Q: The target is a bacterial MobA-like NTP transferase domain-containing protein, and the binder is a nanobody, each numbered sequentially along the chain shown.

Target: MKPSGPPPPLRAAVLVGGCSTRMGRPKAWLDHGHGPHALHLVRLLQALPEVQEVLLSGPLPPNAPAGISEIPHCPDQVSGIGPVGALLGLFAQHPDSAWLVVGCDLVLLEADLLEWLCRERSPRHPATVPVSPDGRHETVLAIYEPSLRPLLEQMWGESRKSLQRQFSHWFIQTPQVPDVLAGQLVNVNTPEELSQVQPQLSSTS

Starting nanobody: QLQLVESGGGLVQAGGSMRLSCAASRNIIDYYLGWHRQAPGKQRELVAKIVGSRIAYADSVKGRFTISRDNTKNTVYLQMNSLKVEDTAVYYCAANEIDSVGTYWGQGTQVTVSS

Predicted structure:
Amino acid sequence: MKPSGPPPPLRAAVLVGGCSTRMGRPKAWLDHGHGPHALHLVRLLQALPEVQEVLLSGPLPPNAPAGISEIPHCPDQVSGIGPVGALLGLFAQHPDSAWLVVGCDLVLLEADLLEWLCRERSPRHPATVPVSPDGRHETVLAIYEPSLRPLLEQMWGESRKSLQRQFSHWFIQTPQVPDVLAGQLVNVNTPEELSQVQPQLSSTS
Amino acid sequence: QLQLVESGGGLVQAGGSMRLSCAASRNIIDYYLGWHRQAPGKQRELVAKIVGSRIAYADSVKGRFTISRDNTKNTVYLQMNSLKVEDTAVYYCAANEIDSVGTYWGQGTQVTVSS
Repeated sequence: MKPSGPPPPLRAAVLVGGCSTRMGRPKAWLDHGHGPHALHLVRLLQALPEVQEVLLSGPLPPNAPAGISEIPHCPDQVSGIGPVGALLGLFAQHPDSAWLVVGCDLVLLEADLLEWLCRERSPRHPATVPVSPDGRHETVLAIYEPSLRPLLEQMWGESRKSLQRQFSHWFIQTPQVPDVLAGQLVNVNTPEELSQVQPQLSSTS
Repeated sequence: QLQLVESGGGLVQAGGSMRLSCAASRNIIDYYLGWHRQAPGKQRELVAKIVGSRIAYADSVKGRFTISRDNTKNTVYLQMNSLKVEDTAVYYCAANEIDSVGTYWGQGTQVTVSS
């Protein structure tokens, strides 16, 4: 029997952990044309009508820009292990909330991909995890439901740390990202990669 | 800085209607605007939000509540119809400036729905 009633409220988190960068500065504070990237992602998420609140998740890197102190912050429950540690902390703080999670590597992310993800949300499943055209699961552009929390706690208690390996055991939704939006899934990790996408960043203004 | 002041709350019988107002201290055209509520013992939850031309409602209030704005009066409204006892809460007006990350909150107005 399917649960009845409204879906869990949706919150969003920008993952600011991940301390190293090829340019010697934290990825979260890099400016890709819209000011510090973590702040840009917060603004994109605040513009989603479905999102009740936007938090920063993970340990704050040093030298945080102005504005970061205005955003609620949730440190990881377990340090240094990517989205599993972040999700455990987020669910501990808001156990009845679903979480739209966004990583800072996605420098071309736009509102329409986020809007698409919100439309694809399947609250009856533990997670909605998009699949890029090349088959990659986007674990840090995804919606995680409160029903995932017991599964994460069991996984963590058994010392398993890879979300990807667990997805075959969990009944999750994996919608295919439409080709027209897939260009927003480019991860930028070097200054040369950033240079190659600069014209696209300017056109989104 | 933006100041928000809610009014219009009070006691109402179940099935009744009530209209909340939120007066802003300055022009609201460049803000995302919303209403939230907090029932006793619960976390604050979104009721309705205006982002440009898009409006979202919590599923629990769809079809019963209507958010609107009047930019000439710098005022946001929440029309609440077919009120239920579970709508009892403190209702907060909220605003996010489009080019910023901070959220401005009003002090809240109590709505009590009696059976």

A: All the structures and outcomes here come from computation, and none has been measured in an experiment.

Q: The first trial swaps glycine 102 to arginine in the binder's CDR3, where the glycine backbone hydrogen-bonds to target Glu70. Is this variant predicted to out-bind the starting design?

A: Yes, it is. Arg102 rests against Glu70 and forms a salt bridge with it, so the gain probably comes from giving that acidic residue a positive partner. This variant becomes the template, the best design so far, on which the next swap is made.

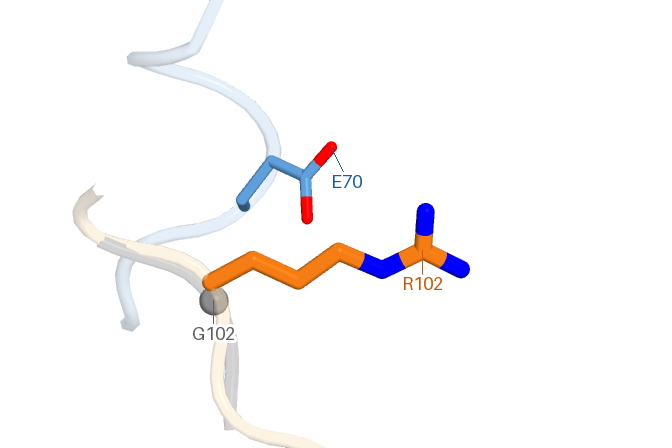
Glycine 102 to arginine beside target Glu70, with the old residue in gray, the new one in orange and the target in blue. Each close-up shows one of several predicted models, with close polar atoms joined by dashes; the text counts only contacts that most of the models share.

Q: In the binder's CDR2, Val51 sits against target Ala47 and Pro49. Would ordering valine 51 to isoleucine be expected to give me a better binder?

A: No, a far worse one is predicted. Ile51 touches the same residues, so the contacts alone don't explain the drop. The spot may be too snug for an extra carbon.

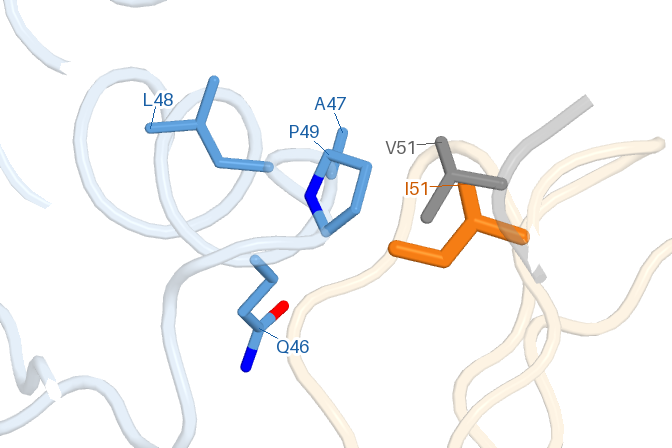
Valine 51 to isoleucine, with target Gln46, Ala47, Leu48 and Pro49.

Q: Binder Val101, in CDR3, nestles against target Leu39, Val42 and Ile71, and its backbone hydrogen-bonds to target Gln46. What's the verdict on valine 101 to isoleucine?

A: Unfavorable, with much weaker predicted binding. The variant cannot be placed on the target with confidence, so its contacts are unknown. One inference is that this hydrophobic patch has room for valine and little more.

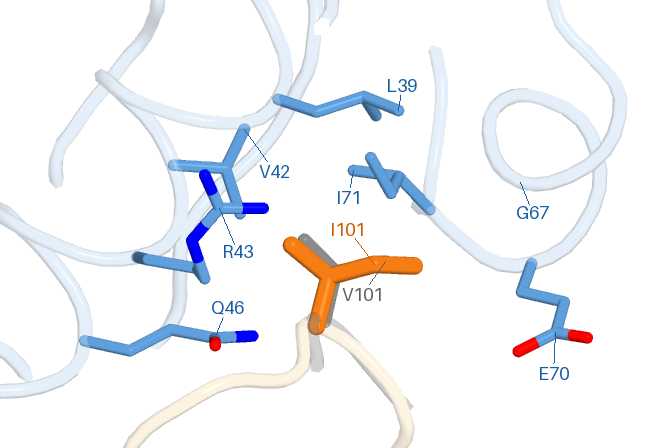
Valine 101 to isoleucine, with target residues including Leu39, Val42, Gln46 and Ile71.

Q: Lys49 in the binder's CDR2 hydrogen-bonds to the target backbone at Gln46, Leu48 and Val51, and leans on target Pro49. If lysine 49 to histidine were adopted, would it be worth keeping?

A: No, predicted binding declines sharply, and no reliable bound arrangement emerges. Lysine's long chain can deliver a charged amine to backbone carbonyls. Histidine is shorter and mostly neutral, so it probably cannot do that job.

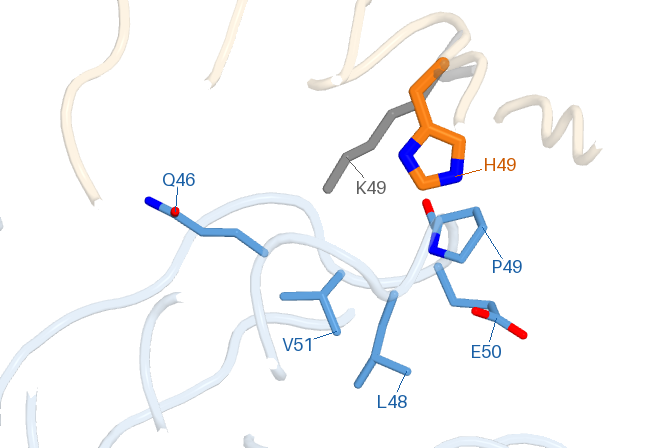
Lysine 49 to histidine, overlaid on the earlier design's pose, with target Gln46, Leu48, Pro49 and Val51.

Q: Also in CDR2, binder Arg54 lies against target Pro49 and Glu115 and forms salt bridges with target Glu50 and Glu115. Can the arginine 54 to tyrosine variant out-bind the template?

A: No, it falls far short in the prediction, and where it would sit is uncertain. Tyrosine offers a ring for packing but no positive charge, which these glutamates likely call for.

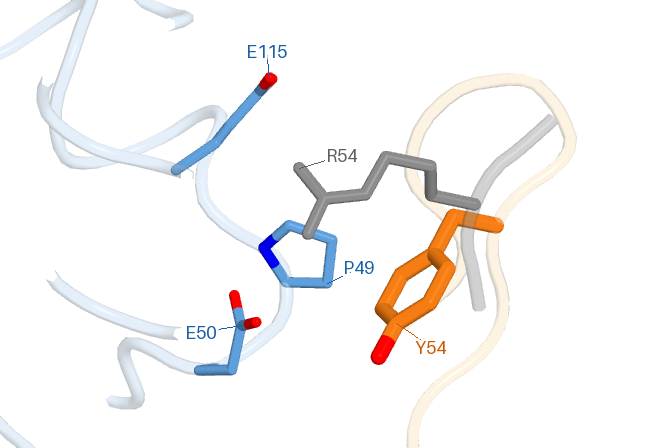
Arginine 54 to tyrosine, with target Pro49, Glu50 and Glu115.

Q: Binder Thr103, in CDR3, only grazes target Gln46. Would ordering threonine 103 to isoleucine give me a better binder than I have now?

A: Yes, a better one is predicted. Ile103 also just grazes Gln46, so the contacts offer no clear reason. Isoleucine keeps threonine's branched shape while being more hydrophobic, which might help the loop settle. The template now carries Arg102 and Ile103.

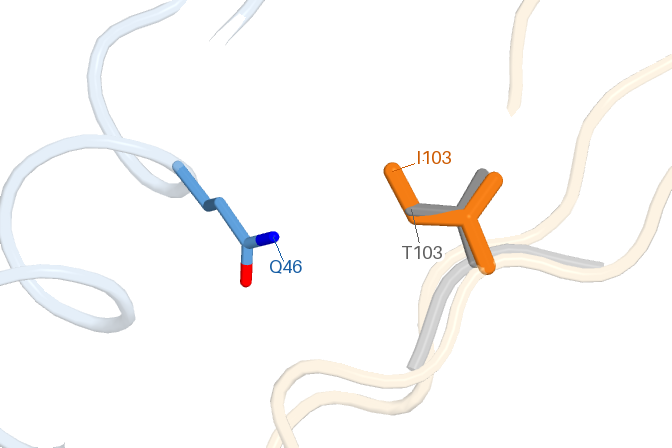
Threonine 103 to isoleucine, near target Gln46.

Q: Glu97 in the binder's CDR3 makes no lasting contact with the target. What's the binding verdict on glutamate 97 to arginine?

A: Indifferent, with no real change predicted. Arg97 finds no steady partner either, which is probably why reversing the charge matters so little. The template keeps Glu97.

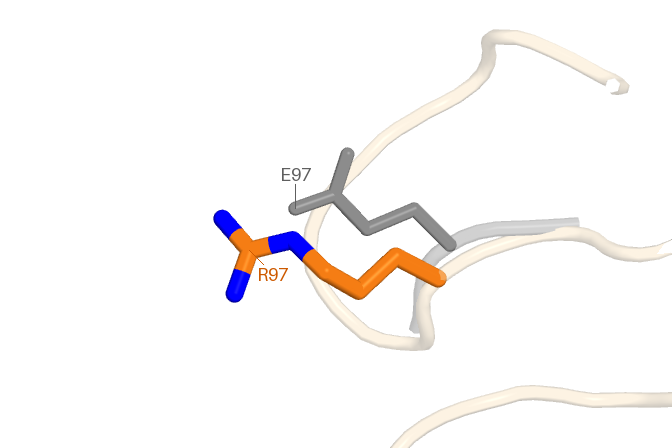
Glutamate 97 to arginine, with no target residue close enough to draw.

Q: Back to binder Val101, which lies on target Leu39, Val42 and Ile71. If valine 101 to phenylalanine were adopted, would it be worth keeping?

A: No, computed binding falls steeply, and the modelled placement is too uncertain to read contacts from. Isoleucine and phenylalanine are both hydrophobic and both larger than valine, which suggests that size is the limit here.

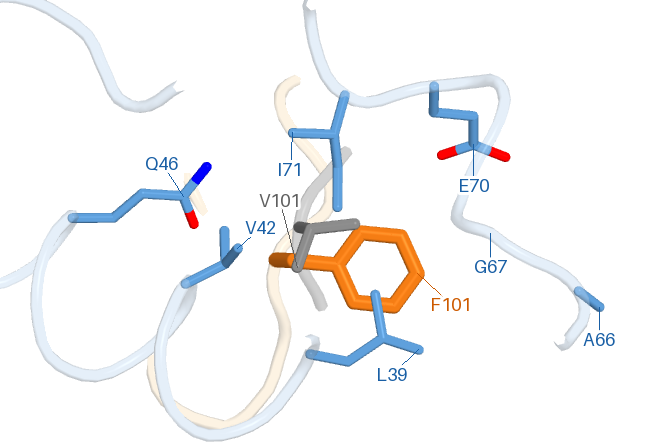
Valine 101 to phenylalanine, with target residues including Leu39, Val42, Ala66 and Ile71.

Q: Binder Asn96, in CDR3, presses against target Gln46. Can the asparagine 96 to tyrosine variant out-bind the template?

A: Yes, it can, according to the prediction. Tyr96 only brushes target Gln46 and Gln52, but binder Ile103 now settles against Gln46, while binder Val101 loses its backbone hydrogen bond to that residue. The benefit may come from a rearranged loop more than from the ring's own contacts. Tyr96 joins Arg102 and Ile103 in the template.

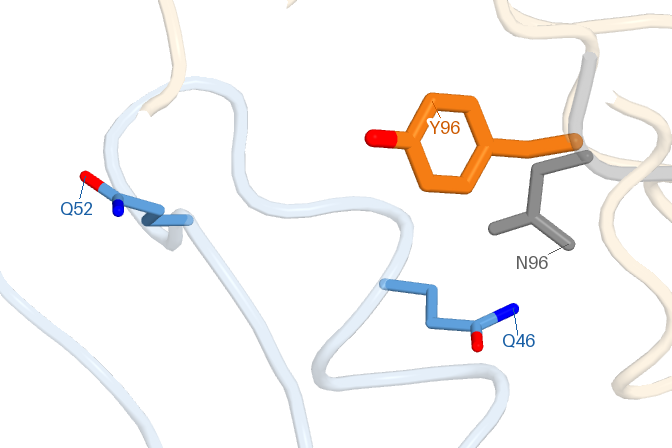
Asparagine 96 to tyrosine, with target Gln46 and Gln52.

Q: The next trial returns to binder Val51, against target Ala47 and Pro49. Would ordering valine 51 to histidine get me a better binder?

A: No, the model gives a much worse one. His51 hydrogen-bonds to the backbone of Ala47, but valine's packing is gone, and binder Tyr32 no longer rests on target Gln46. Together with the isoleucine result, this points to a tight space where a new hydrogen bond cannot make up for added bulk.

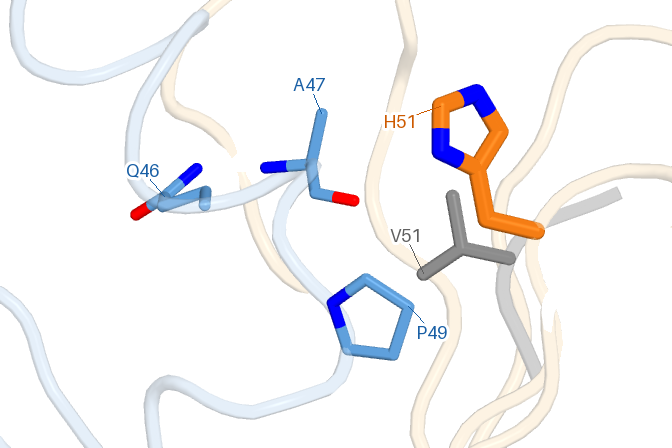
Valine 51 to histidine, with target Gln46, Ala47 and Pro49.

Q: In the current template, binder Arg54 lies along target Pro49 and Glu115, forms a salt bridge with Glu115 and hydrogen-bonds to the target backbone at Ala47. What's the verdict on arginine 54 to asparagine?

A: Unfavorable, with weaker predicted binding. Asn54 keeps only a faint touch on Pro49. Like tyrosine, it lacks arginine's charge and long flexible chain, so those features probably matter here.

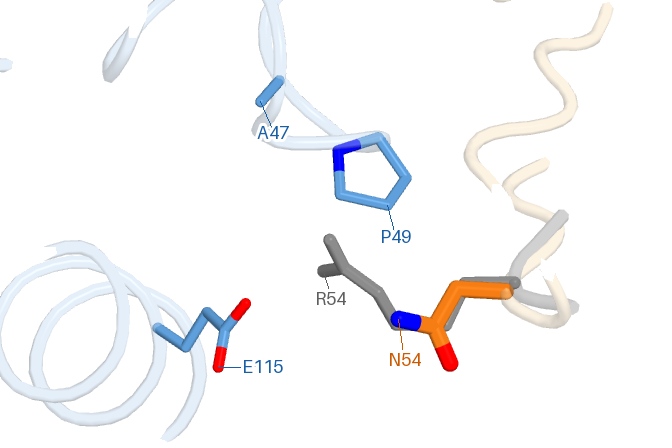
Arginine 54 to asparagine, with target Ala47, Pro49 and Glu115.

Q: Binder Arg102 has its salt bridge to target Glu70. If arginine 102 to proline were adopted, would it be worth keeping for binding?

A: No, modelled binding declines a great deal. Pro102 hardly reaches Glu70, and binder Tyr32 loses its packing against target Gln46. The missing charge is a likely cause, and proline's rigid backbone may also distort CDR3.

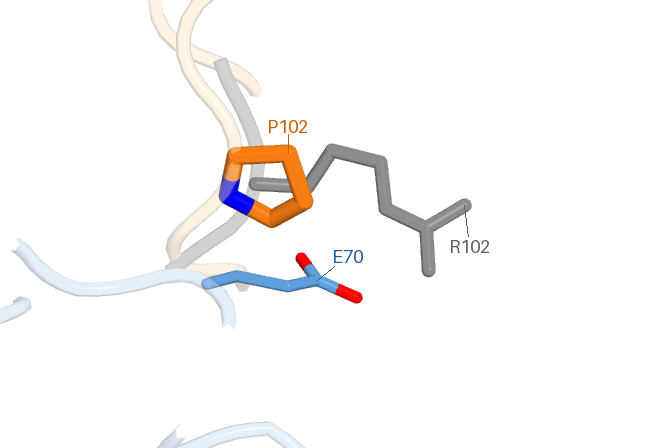
Arginine 102 to proline, beside target Glu70.

Q: Ser100 in the binder's CDR3 lightly touches target Arg43 and Gln46. Can the serine 100 to leucine variant out-bind the template?

A: No, it is predicted to fall far short. Leu100 makes the same marginal contacts, which leaves the loss unexplained. The loop may need a small or polar residue at this point to hold its shape.

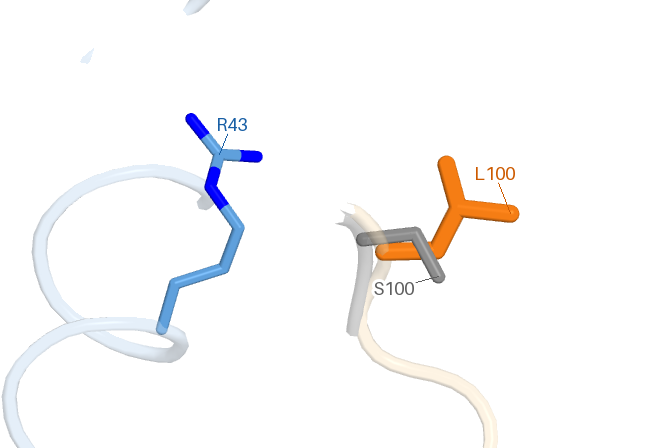
Serine 100 to leucine, near target Arg43.

Q: What about arginine 102 to lysine, at the binder position that pairs with target Glu70? Would ordering that give me a better binder?

A: No, an equivalent one is predicted. Lys102 also forms a salt bridge with Glu70. Since glycine and proline both fare worse than arginine, positive charge appears to be what counts. Arg102 stays in the template.

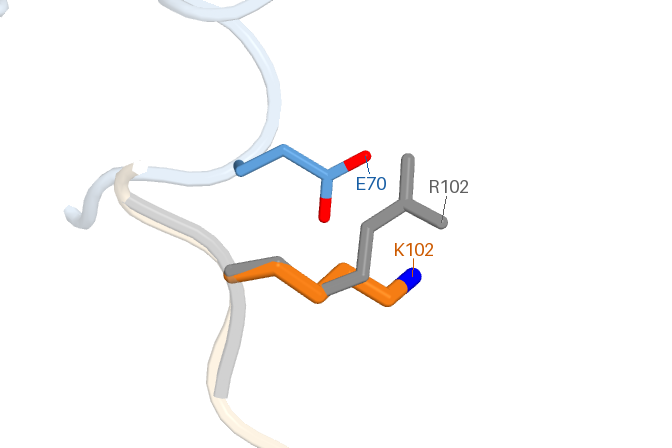
Arginine 102 to lysine, beside target Glu70.

Q: And what's the binding verdict on serine 100 to arginine, where the binder's serine skims target Arg43 and Gln46?

A: Unfavorable, as computed binding is weaker. Arg100 still only skims those residues, although binder Arg102 gains packing against target Glu70. Repulsion from Arg43 could contribute, but uncharged leucine also loses, so a preference for a small side chain fits both results better.

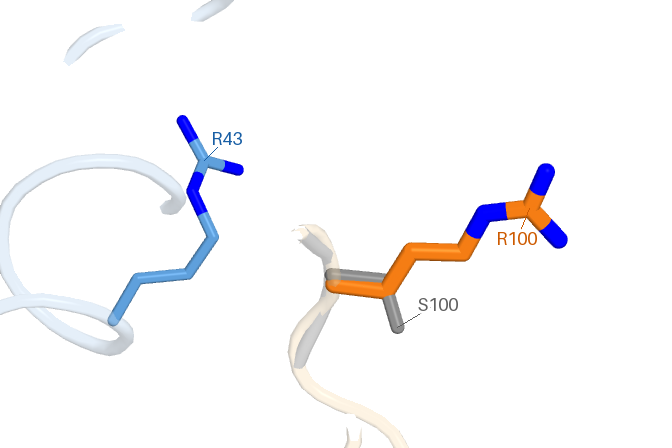
Serine 100 to arginine, near target Arg43.

Q: Binder Lys49 still touches target Pro49 and bonds to the target backbone at Gln46, Leu48 and Val51. If lysine 49 to tyrosine were adopted, would it be worth keeping?

A: No, expected binding drops heavily, with no trustworthy pose to inspect. As with histidine, a rigid ring seems a poor substitute for a flexible chain ending in a charged hydrogen-bond donor.

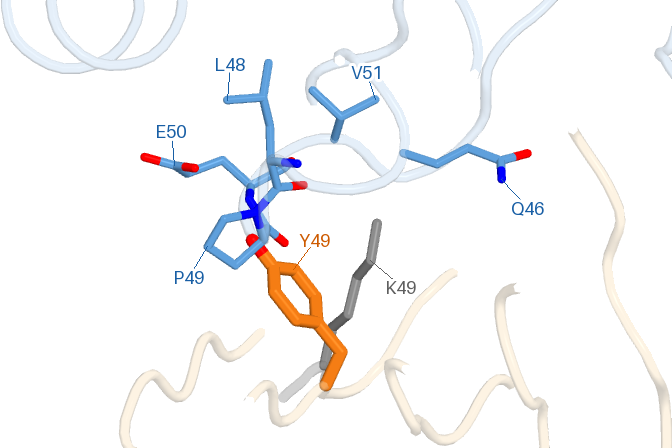
Lysine 49 to tyrosine, overlaid on the earlier design's pose, with target Gln46, Leu48, Pro49 and Val51.

Q: Which design comes out best overall?

A: It is the template carrying glycine 102 to arginine, threonine 103 to isoleucine and asparagine 96 to tyrosine, all in CDR3. It is predicted to bind far better than the starting design, and its interface is modelled with confidence.

Final nanobody: QLQLVESGGGLVQAGGSMRLSCAASRNIIDYYLGWHRQAPGKQRELVAKIVGSRIAYADSVKGRFTISRDNTKNTVYLQMNSLKVEDTAVYYCAAYEIDSVRIYWGQGTQVTVSS

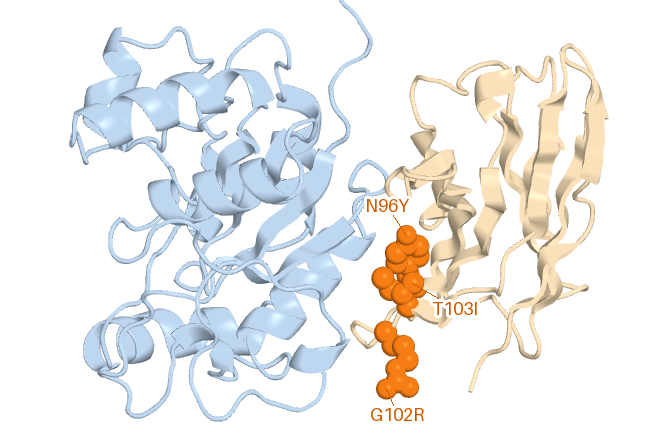
The whole final complex, with the target in pale blue, the binder in pale orange and the side chains that differ from the start as orange spheres.

Q: What does this target want from a binder?

A: In CDR2, the predictions favor long, positive side chains alongside a compact hydrophobic one. Binder Lys49 bonds to the target backbone around Pro49, binder Arg54 pairs with target Glu115, and binder Val51 fits against target Ala47 and Pro49.

In CDR3, they favor valine at 101 on the patch formed by target Leu39, Val42 and Ile71, and arginine or lysine at 102 opposite target Glu70. They also prefer a small serine at 100, with Tyr96 and Ile103 near target Gln46, though the reasons are less clear.

Other binder residues complete the modelled interface but go untested. Tyr32 meets target Gln46 and Ala47, and Ala56 meets target Pro49. From the framework, Gln43 reaches target His94, Arg44 and Leu46 contact target Gln52, and Asp59 lies against target Pro6 and Pro7.

On the binder, the predictions argue against enlarging Val51, Ser100 or Val101, putting a ring in place of Lys49, or giving up the positive charge at 54 or 102.